# Reading a minibinder's interface with a YhcH/YjgK/YiaL protein

The starting design is a 70-residue minibinder that lays three helices and their adjoining loops against its target, a bacterial protein of the YhcH/YjgK/YiaL family. All structures and binding effects described here come from computation, not experiment.

Target sequence: MIFLRVFRVYFVFFVTKKSLAHLNYESREMIYAKFENIEDYFQKGSPIFKALSFALAFDSAEPDGRYEIDDMVHALVSSYDTSPAAKRWFEAHRKYTDVHVILEGEEKIEVALPQHLEIIEEYSETKDVIFLGPPPDFASLPISPGCFAVFYPHDIHRPNCDLHGKRHVRKIVMKVRF

Starting design: MLSKEERFEIAFERVKKLFDSEEDAKDFVRYVQGLKLHGTPESEDDDSEPTAEFRWQQRKLNGEYGDDDR

Structure prediction before any mutation:
């Protein structure tokens, strides 16, 4: 059985004939999806489901900052301008799953399949990030209101990039303990 | 400008199908609206760990890589 999402298929290309019986939870590879399809990926009550529910319930009149949701989940609400992709670094995390939700504006997030890349900056325990040199090839995800992206630990991504030129963005990044 | 009640209803409508009951959805929205805020742009002189995380995130988002927690 093969289930295909345009962008998810790009990263789960090798999960084609797998028995779903030994995949006993949501995919461990990054997810790019619409909010209307959240239940296709996550069980109600799971930490990522709660994170996405918080993002939907977030009152846009509330200020930017850090919101502690529970001991598994917190949210960083930030505002910034996008940049050309060439001015950004690829990154990965080890402690937290990142869930990206755009409140206002748009951005491109570039993603690469698992691979070894040059290390630009070594992993920082306090920042939960390693910065990586560019992969030879990558895919581009257009992120705007109504969709979300989930980056598990070790998922290689370059966020905050111009999609259709520079844009002012307001974004929630939920940090979910892995 | 939307009233507090209008914003509550918008949030409730967005999440209600994600919960087993409307009351559970409303309880979740009330919970979200009561959350404490830690680390804001205005708190740059605060050295707490939540503030440091938010400050670093803002610097990264602005393309200001490197270690500056102060």
């Amino acid at each position: 059985m093969i289930f295909l999402r345009v962008f998810r298929v790009y990263f789960v290309f090798f999960v084609t004939k797998k028995s779903l019986a030994h995949l006993n939870y949501e995919s461990r590879e990054m997810i790019y999806a619409k909010f209307e399809n959240i239940e296709d990926y996550f069980q109600k009550g799971s930490p990522i489901f709660k994170a996405l529910s918080f993002a939907l319930a977030f009152d846009s009149a509330e200020p930017d900052g850090r919101y502690e949701i529970d001991d598994m989940v917190h949210a960083l609400v930030s505002s910034y301008d996008t940049s050309p992709a060439a001015k950004r670094w690829f990154e990965a995390h080890r402690k937290y799953t990142d869930v990206h939700v755009i409140l206002e504006g748009e951005e491109k997030i570039e993603v690469a399949l698992p691979q070894h890349l040059e290390i630009i900056e070594e992993y920082s325990e306090t920042k939960d990030v390693i910065f990586l040199g560019p992969p030879p090839d990558f895919a581009s995800l257009p992120i705007s209101p109504g969709c979300f992206a989930v980056f598990y630990p070790h998922d290689i991504h370059r966020p905050n990039c111009d999609l259709h030129g520079k844009r002012h963005v307001r974004k929630i990044v939920m940090k979910v303990r892995f | 400008m939307l009233s507090k009640e209008e914003r509550f209803e918008i949030a409730f409508e967005r999440v209600k199908k994600l919960f087993d009951s409307e009351e559970d959805a409303k309880d979740f929205v009330r919970y979200v609206q009561g959350l404490k805020l830690h680390g804001t742009p205005e708190s740059e002189d605060d050295d707490s760990e939540p503030t440091a995380e938010f400050r670093w995130q803002q610097r990264k988002l602005n393309g200001e890589y490197g270690d500056d927690d102060r």

The binder's first two helices gather around a target helix bearing Ser53, Phe54, Leu56 and Ala57. The following loop runs along the target strand containing Arg66. Helix 3 crosses the target's strands near Leu76 and reaches toward its Glu91 and Phe131. Each candidate modifies the running best, initially this design, and is compared with it.

## 1. K60R

What happens when binder Lys60, in helix 3, becomes arginine?

Prediction: The swap is predicted to be tolerated, with no real change, and the running best stands. Like lysine, arginine forms a salt bridge with target Glu91, rests against target Phe131 and hydrogen bonds through its backbone to target Arg88. Either long, positive side chain appears to serve.

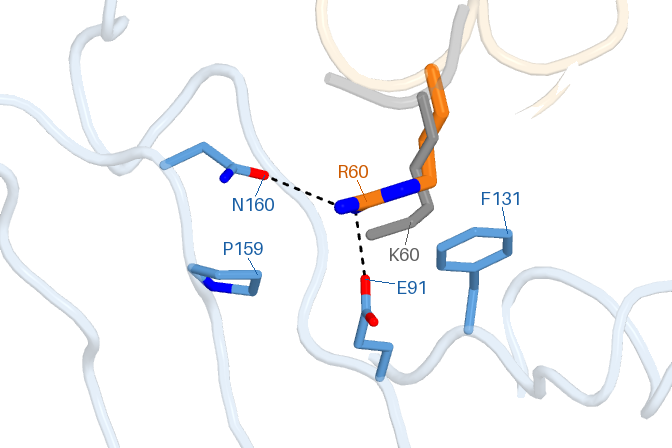
K60R near target Glu91, Phe131, Pro159 and Asn160, with the old side chain gray, the new one orange and target residues blue. Throughout, dashed lines are the polar contacts of just the one model drawn; some don't hold up in repeat predictions, and the text doesn't count them.

## 2. R7L and R14I

How does the binder fare with leucine and isoleucine replacing two arginines in helix 1?

Prediction: The pair is predicted to diminish binding sharply. Binder Arg7 ordinarily forms a salt bridge with target Asp59 and touches target Ala61, while binder Arg14 lies against target Leu56. The candidate cannot be placed reliably, so its contacts are unknown. Losing the charge pair may matter, but neither swap can be singled out.

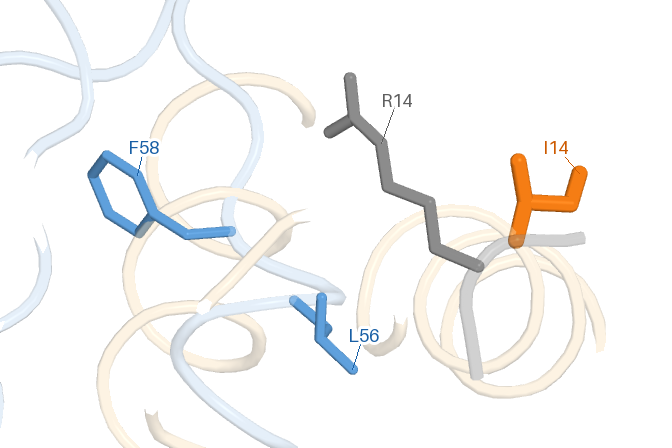
R14I beside target Leu56 and Phe58, with the candidate overlaid on the earlier pose.

## 3. R14M

What if binder Arg14 alone changes, this time to methionine?

Prediction: This candidate is inferior by the score. Methionine still meets target Leu56, and binder Tyr65 gains contact with target Arg88, so the contacts do not explain the decline. Arginine's charged tip may supply something a nonpolar chain lacks.

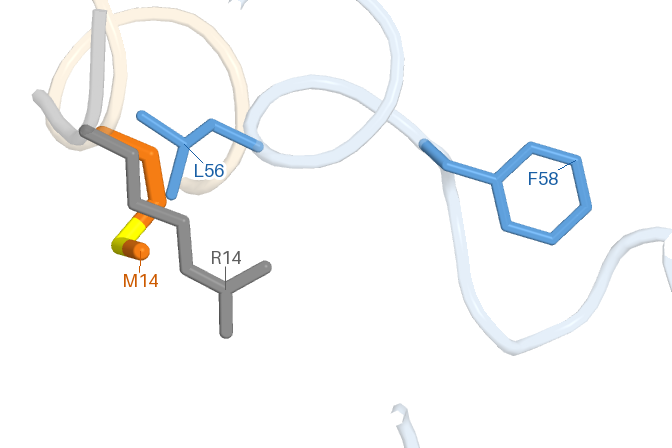
R14M with target Leu56 and Phe58.

## 4. L18Q

What follows from exchanging binder Leu18, in helix 1, for polar glutamine?

Prediction: The swap is predicted to boost binding and enters the running best. Leucine touches target Ile38, Phe49 and Ser53; glutamine keeps the latter two and trades Ile38 for target Leu56. Binder Arg7 also loses touch with target Ala61. An amide may suit this mix of polar and nonpolar neighbors, although no new hydrogen bond accounts for the gain.

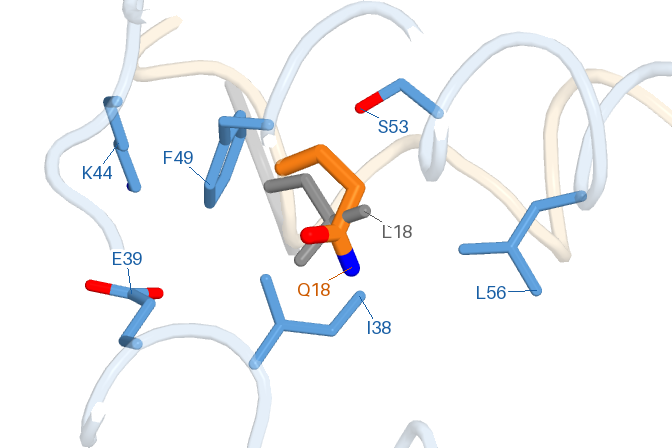
L18Q among target Ile38, Glu39, Lys44, Phe49, Ser53 and Leu56.

## 5. Q58M and D68E

What is the effect of methionine at binder position 58, in helix 3, together with glutamate at 68, in the tail?

Prediction: The combination is computed to be unfavorable. In the running best, Gln58 hydrogen bonds to target Ser78, whereas methionine only leans against it. Binder Asp68 grazes target Lys127, and glutamate finds no lasting partner. The missing hydrogen bond is a plausible cause, though this candidate alone cannot separate the swaps.

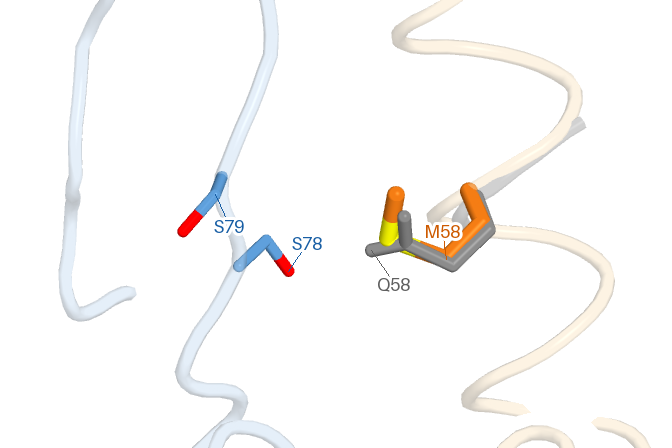
Q58M beside target Ser78 and Ser79.

## 6. F28Y

How does adding a hydroxyl to binder Phe28, in helix 2, affect the design?

Prediction: Tyrosine is predicted to be damaging. Phenylalanine lies across target Lys50, Ser53, Phe54 and Ala57. Tyrosine keeps the packing with Ser53 and Ala57 and hydrogen bonds to the backbone of target Phe54, but leaves Lys50. Among other shifts, binder Asp20 loses its salt bridge with target Lys44. The added bond apparently fails to repay the disturbed fit.

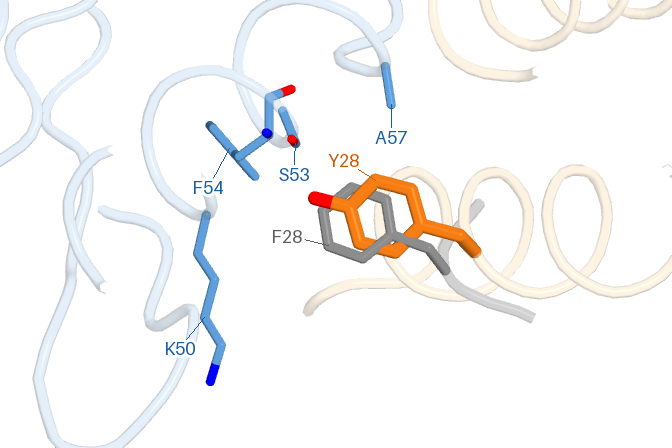
F28Y against target Lys50, Ser53, Phe54 and Ala57.

## 7. R14K and Q58R

What results from lysine at binder position 14 combined with arginine at 58?

Prediction: By the score, the candidate is inferior. Lysine only brushes target Leu56, where Arg14 rests against it. The new arginine loses Gln58's hydrogen bond to target Ser78 and makes no stable contact instead. Either loss could contribute.

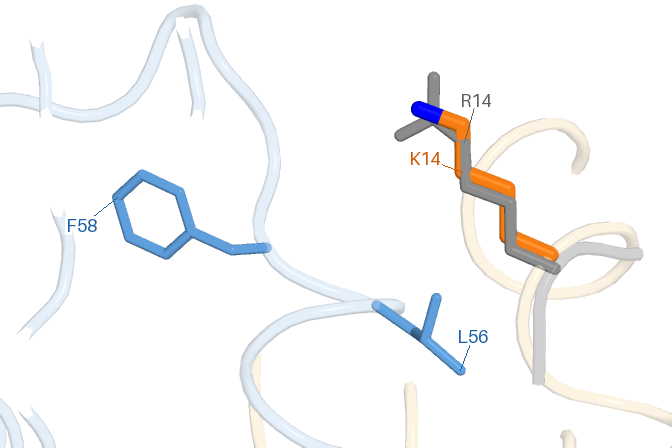
R14K near target Leu56 and Phe58.

## 8. F28M

How does flexible methionine compare with the ring of binder Phe28?

Prediction: The swap is computed to be strongly unfavorable. Methionine merely skims target Ser53 and Ala57 and no longer reaches target Lys50 or Phe54. Hydrophobic character alone seems insufficient. Taken with the tyrosine result, this suggests that the target helix suits a broad ring without a polar tip.

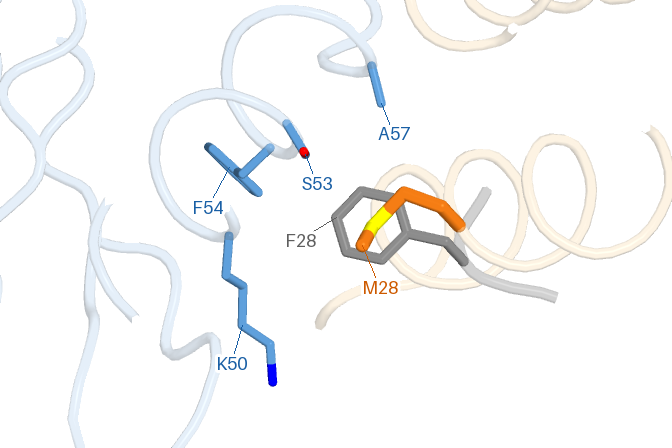
F28M with target Lys50, Ser53, Phe54 and Ala57.

## 9. D68E

What does lengthening binder Asp68 to glutamate do by itself?

Prediction: It is computed to be neutral and is not carried forward. The charge remains, and only a glancing contact with target Lys127 disappears. This points to Q58M as the likely source of the decline in candidate 5.

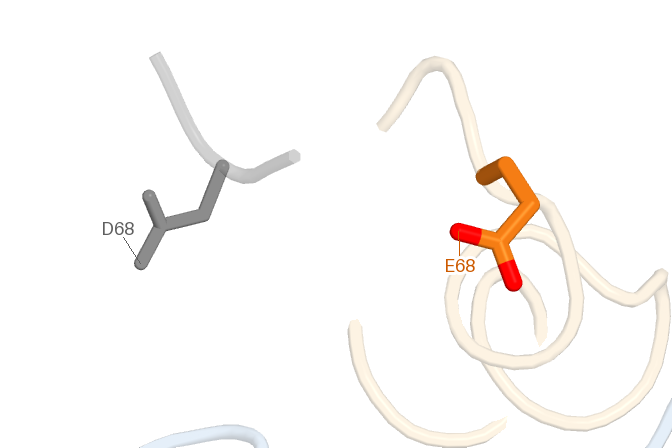
D68E with the old binder overlaid on the new pose and no target residue near enough to draw.

## 10. H38K and F54M

What happens with lysine replacing binder His38, in the loop after helix 2, and methionine replacing binder Phe54, in helix 3?

Prediction: Together they are predicted to be severely damaging. Lysine preserves the backbone hydrogen bond with target Arg66 and adds contact with target Glu68. Methionine, however, holds none of the ring's contacts with target Asp64, Gly65 and Leu76. The binder shifts, and its Tyr31 and Leu35 stop packing against target Ile69. The missing ring is a suspect, but the swaps are confounded.

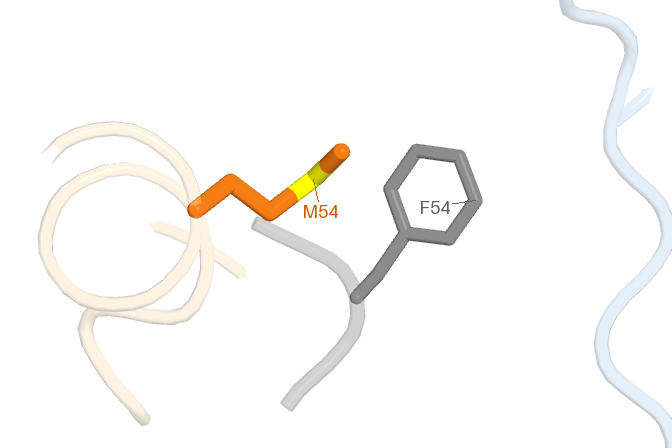
F54M with the old binder superimposed on the new pose and no target residue within drawing range.

## 11. F54A

What if binder Phe54 alone becomes alanine?

Prediction: This swap is predicted to diminish binding greatly. Alanine's methyl group cannot replace the ring against target Asp64, Gly65 and Leu76. Binder Glu53 also loses target His74, and binder Gln57 loses target Leu76. The ring probably seats this stretch of helix 3, which would fit the methionine result too.

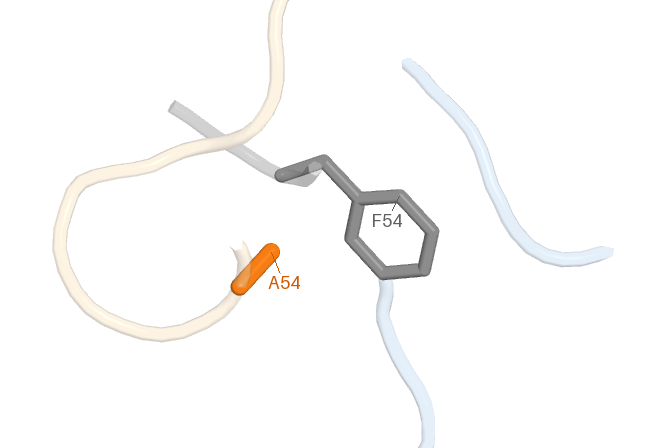
F54A with the old binder laid over the new pose and no target residue close enough to show.

## 12. Q58T and K60D

How does binder helix 3 respond to threonine at 58 and aspartate at 60?

Prediction: The candidate is far inferior by the score. No dependable bound arrangement emerges, so only the old contacts offer clues. Aspartate would put a negative charge where Lys60 pairs with target Glu91, and threonine may be too short to reach target Ser78 as Gln58 does. Their separate effects remain unknown.

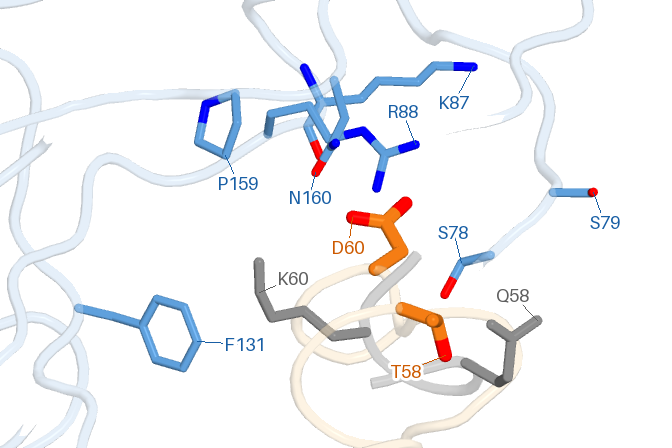
Q58T and K60D overlaid on the earlier pose, near target Ser78, Ser79, Lys87, Arg88 and Phe131.

## 13. D20I

What comes of replacing binder Asp20, in the loop after helix 1, with isoleucine?

Prediction: The change is computed to be highly unfavorable. Aspartate forms a salt bridge with target Lys44, which isoleucine cannot do, and the candidate's placement becomes uncertain. The lost charge pair may be responsible, though a branched, nonpolar residue could also distort the loop.

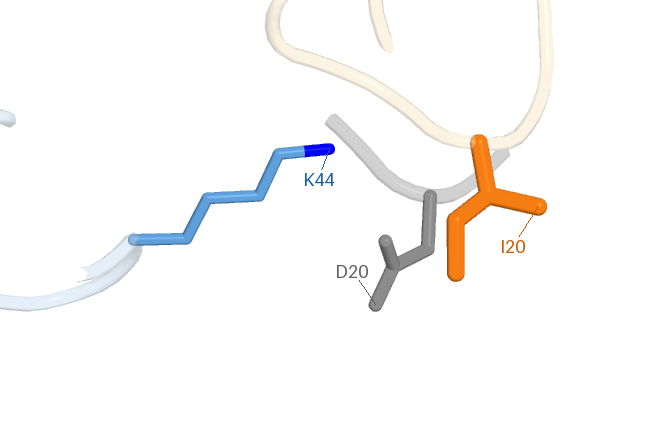
D20I beside target Lys44.

## 14. L37P and Q57Y

How does the binder fare with proline at loop position 37 and tyrosine at 57, in helix 3?

Prediction: The pair is predicted to be advantageous and joins L18Q in the running best. Proline keeps leucine's contacts with target Pro63, Gly65 and Tyr67, while tyrosine, like glutamine, meets target Leu76. Nearby, binder Val32 gains contact with target Ala57, and binder Gln33 hydrogen bonds to that residue's backbone, although binder Leu35 leaves target Phe54 and Ile69. Proline may stiffen the loop, and tyrosine may cover Leu76 better, but neither can be credited alone.

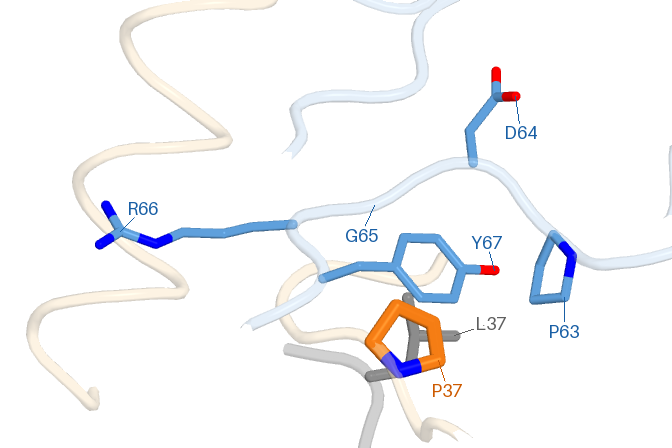
L37P alongside target Pro63, Asp64, Gly65, Arg66 and Tyr67.

## 15. K60R and R70D

What happens when arginine at binder position 60 accompanies aspartate at the tail's end?

Prediction: The candidate is about level by the score, and neither swap is kept. Arginine again reproduces lysine's contacts with target Arg88, Glu91 and Phe131. Binder position 70 has no persistent target partner with either charge, which probably explains its indifference.

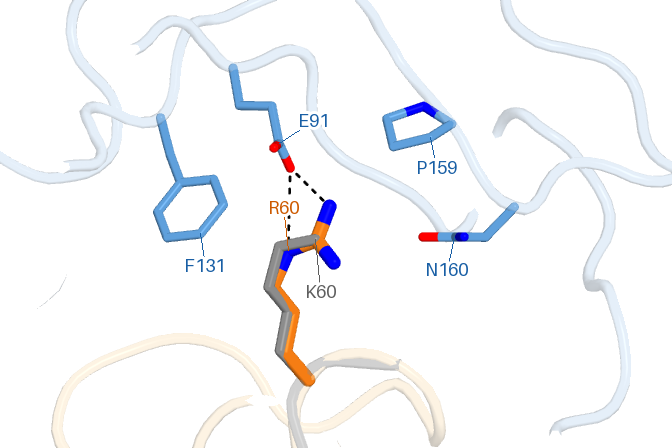
K60R with target Glu91, Phe131, Pro159 and Asn160.

## 16. H38V

What does valine do in place of binder loop residue His38?

Prediction: Valine is predicted to be tolerated, without a gain that would change the running best. The backbone hydrogen bond to target Arg66 survives, valine also rests against that residue, and binder Leu35 regains target Ile69. This position seems to work mainly through its backbone.

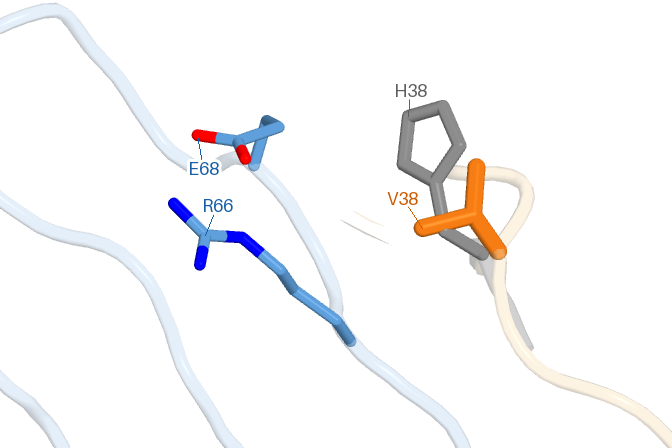
H38V near target Arg66 and Glu68.

## What this target wants from a binder

The overall best is candidate 14, carrying L18Q, L37P and Q57Y. It is superior to the start by the score, and its interface is modelled with confidence.

Final design: MLSKEERFEIAFERVKKQFDSEEDAKDFVRYVQGLKPHGTPESEDDDSEPTAEFRWYQRKLNGEYGDDDR

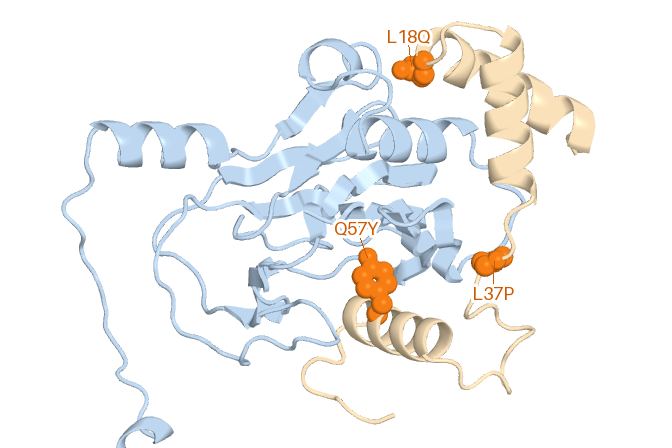
The final complex, with the target pale blue, the binder pale orange and the L18Q, L37P and Q57Y side chains as orange spheres.

The predictions favor phenylalanine at binder position 28, against the target helix, and at 54, against the strands around target Gly65 and Leu76. They also favor complementary charges: binder Asp20 facing target Lys44, and lysine or arginine at binder position 60 facing target Glu91. Binder Arg14 is worth keeping, as are Arg7 and the hydrogen-bonding Gln58, though evidence for those two comes from paired swaps.

The computed gains come from glutamine at binder position 18 and from proline at 37 combined with tyrosine at 57. Binder positions 38, 68 and 70 appear more permissive. The predictions argue against removing either anchoring ring, adding a hydroxyl to binder Phe28, or giving up salt bridges and side-chain hydrogen bonds for nonpolar residues.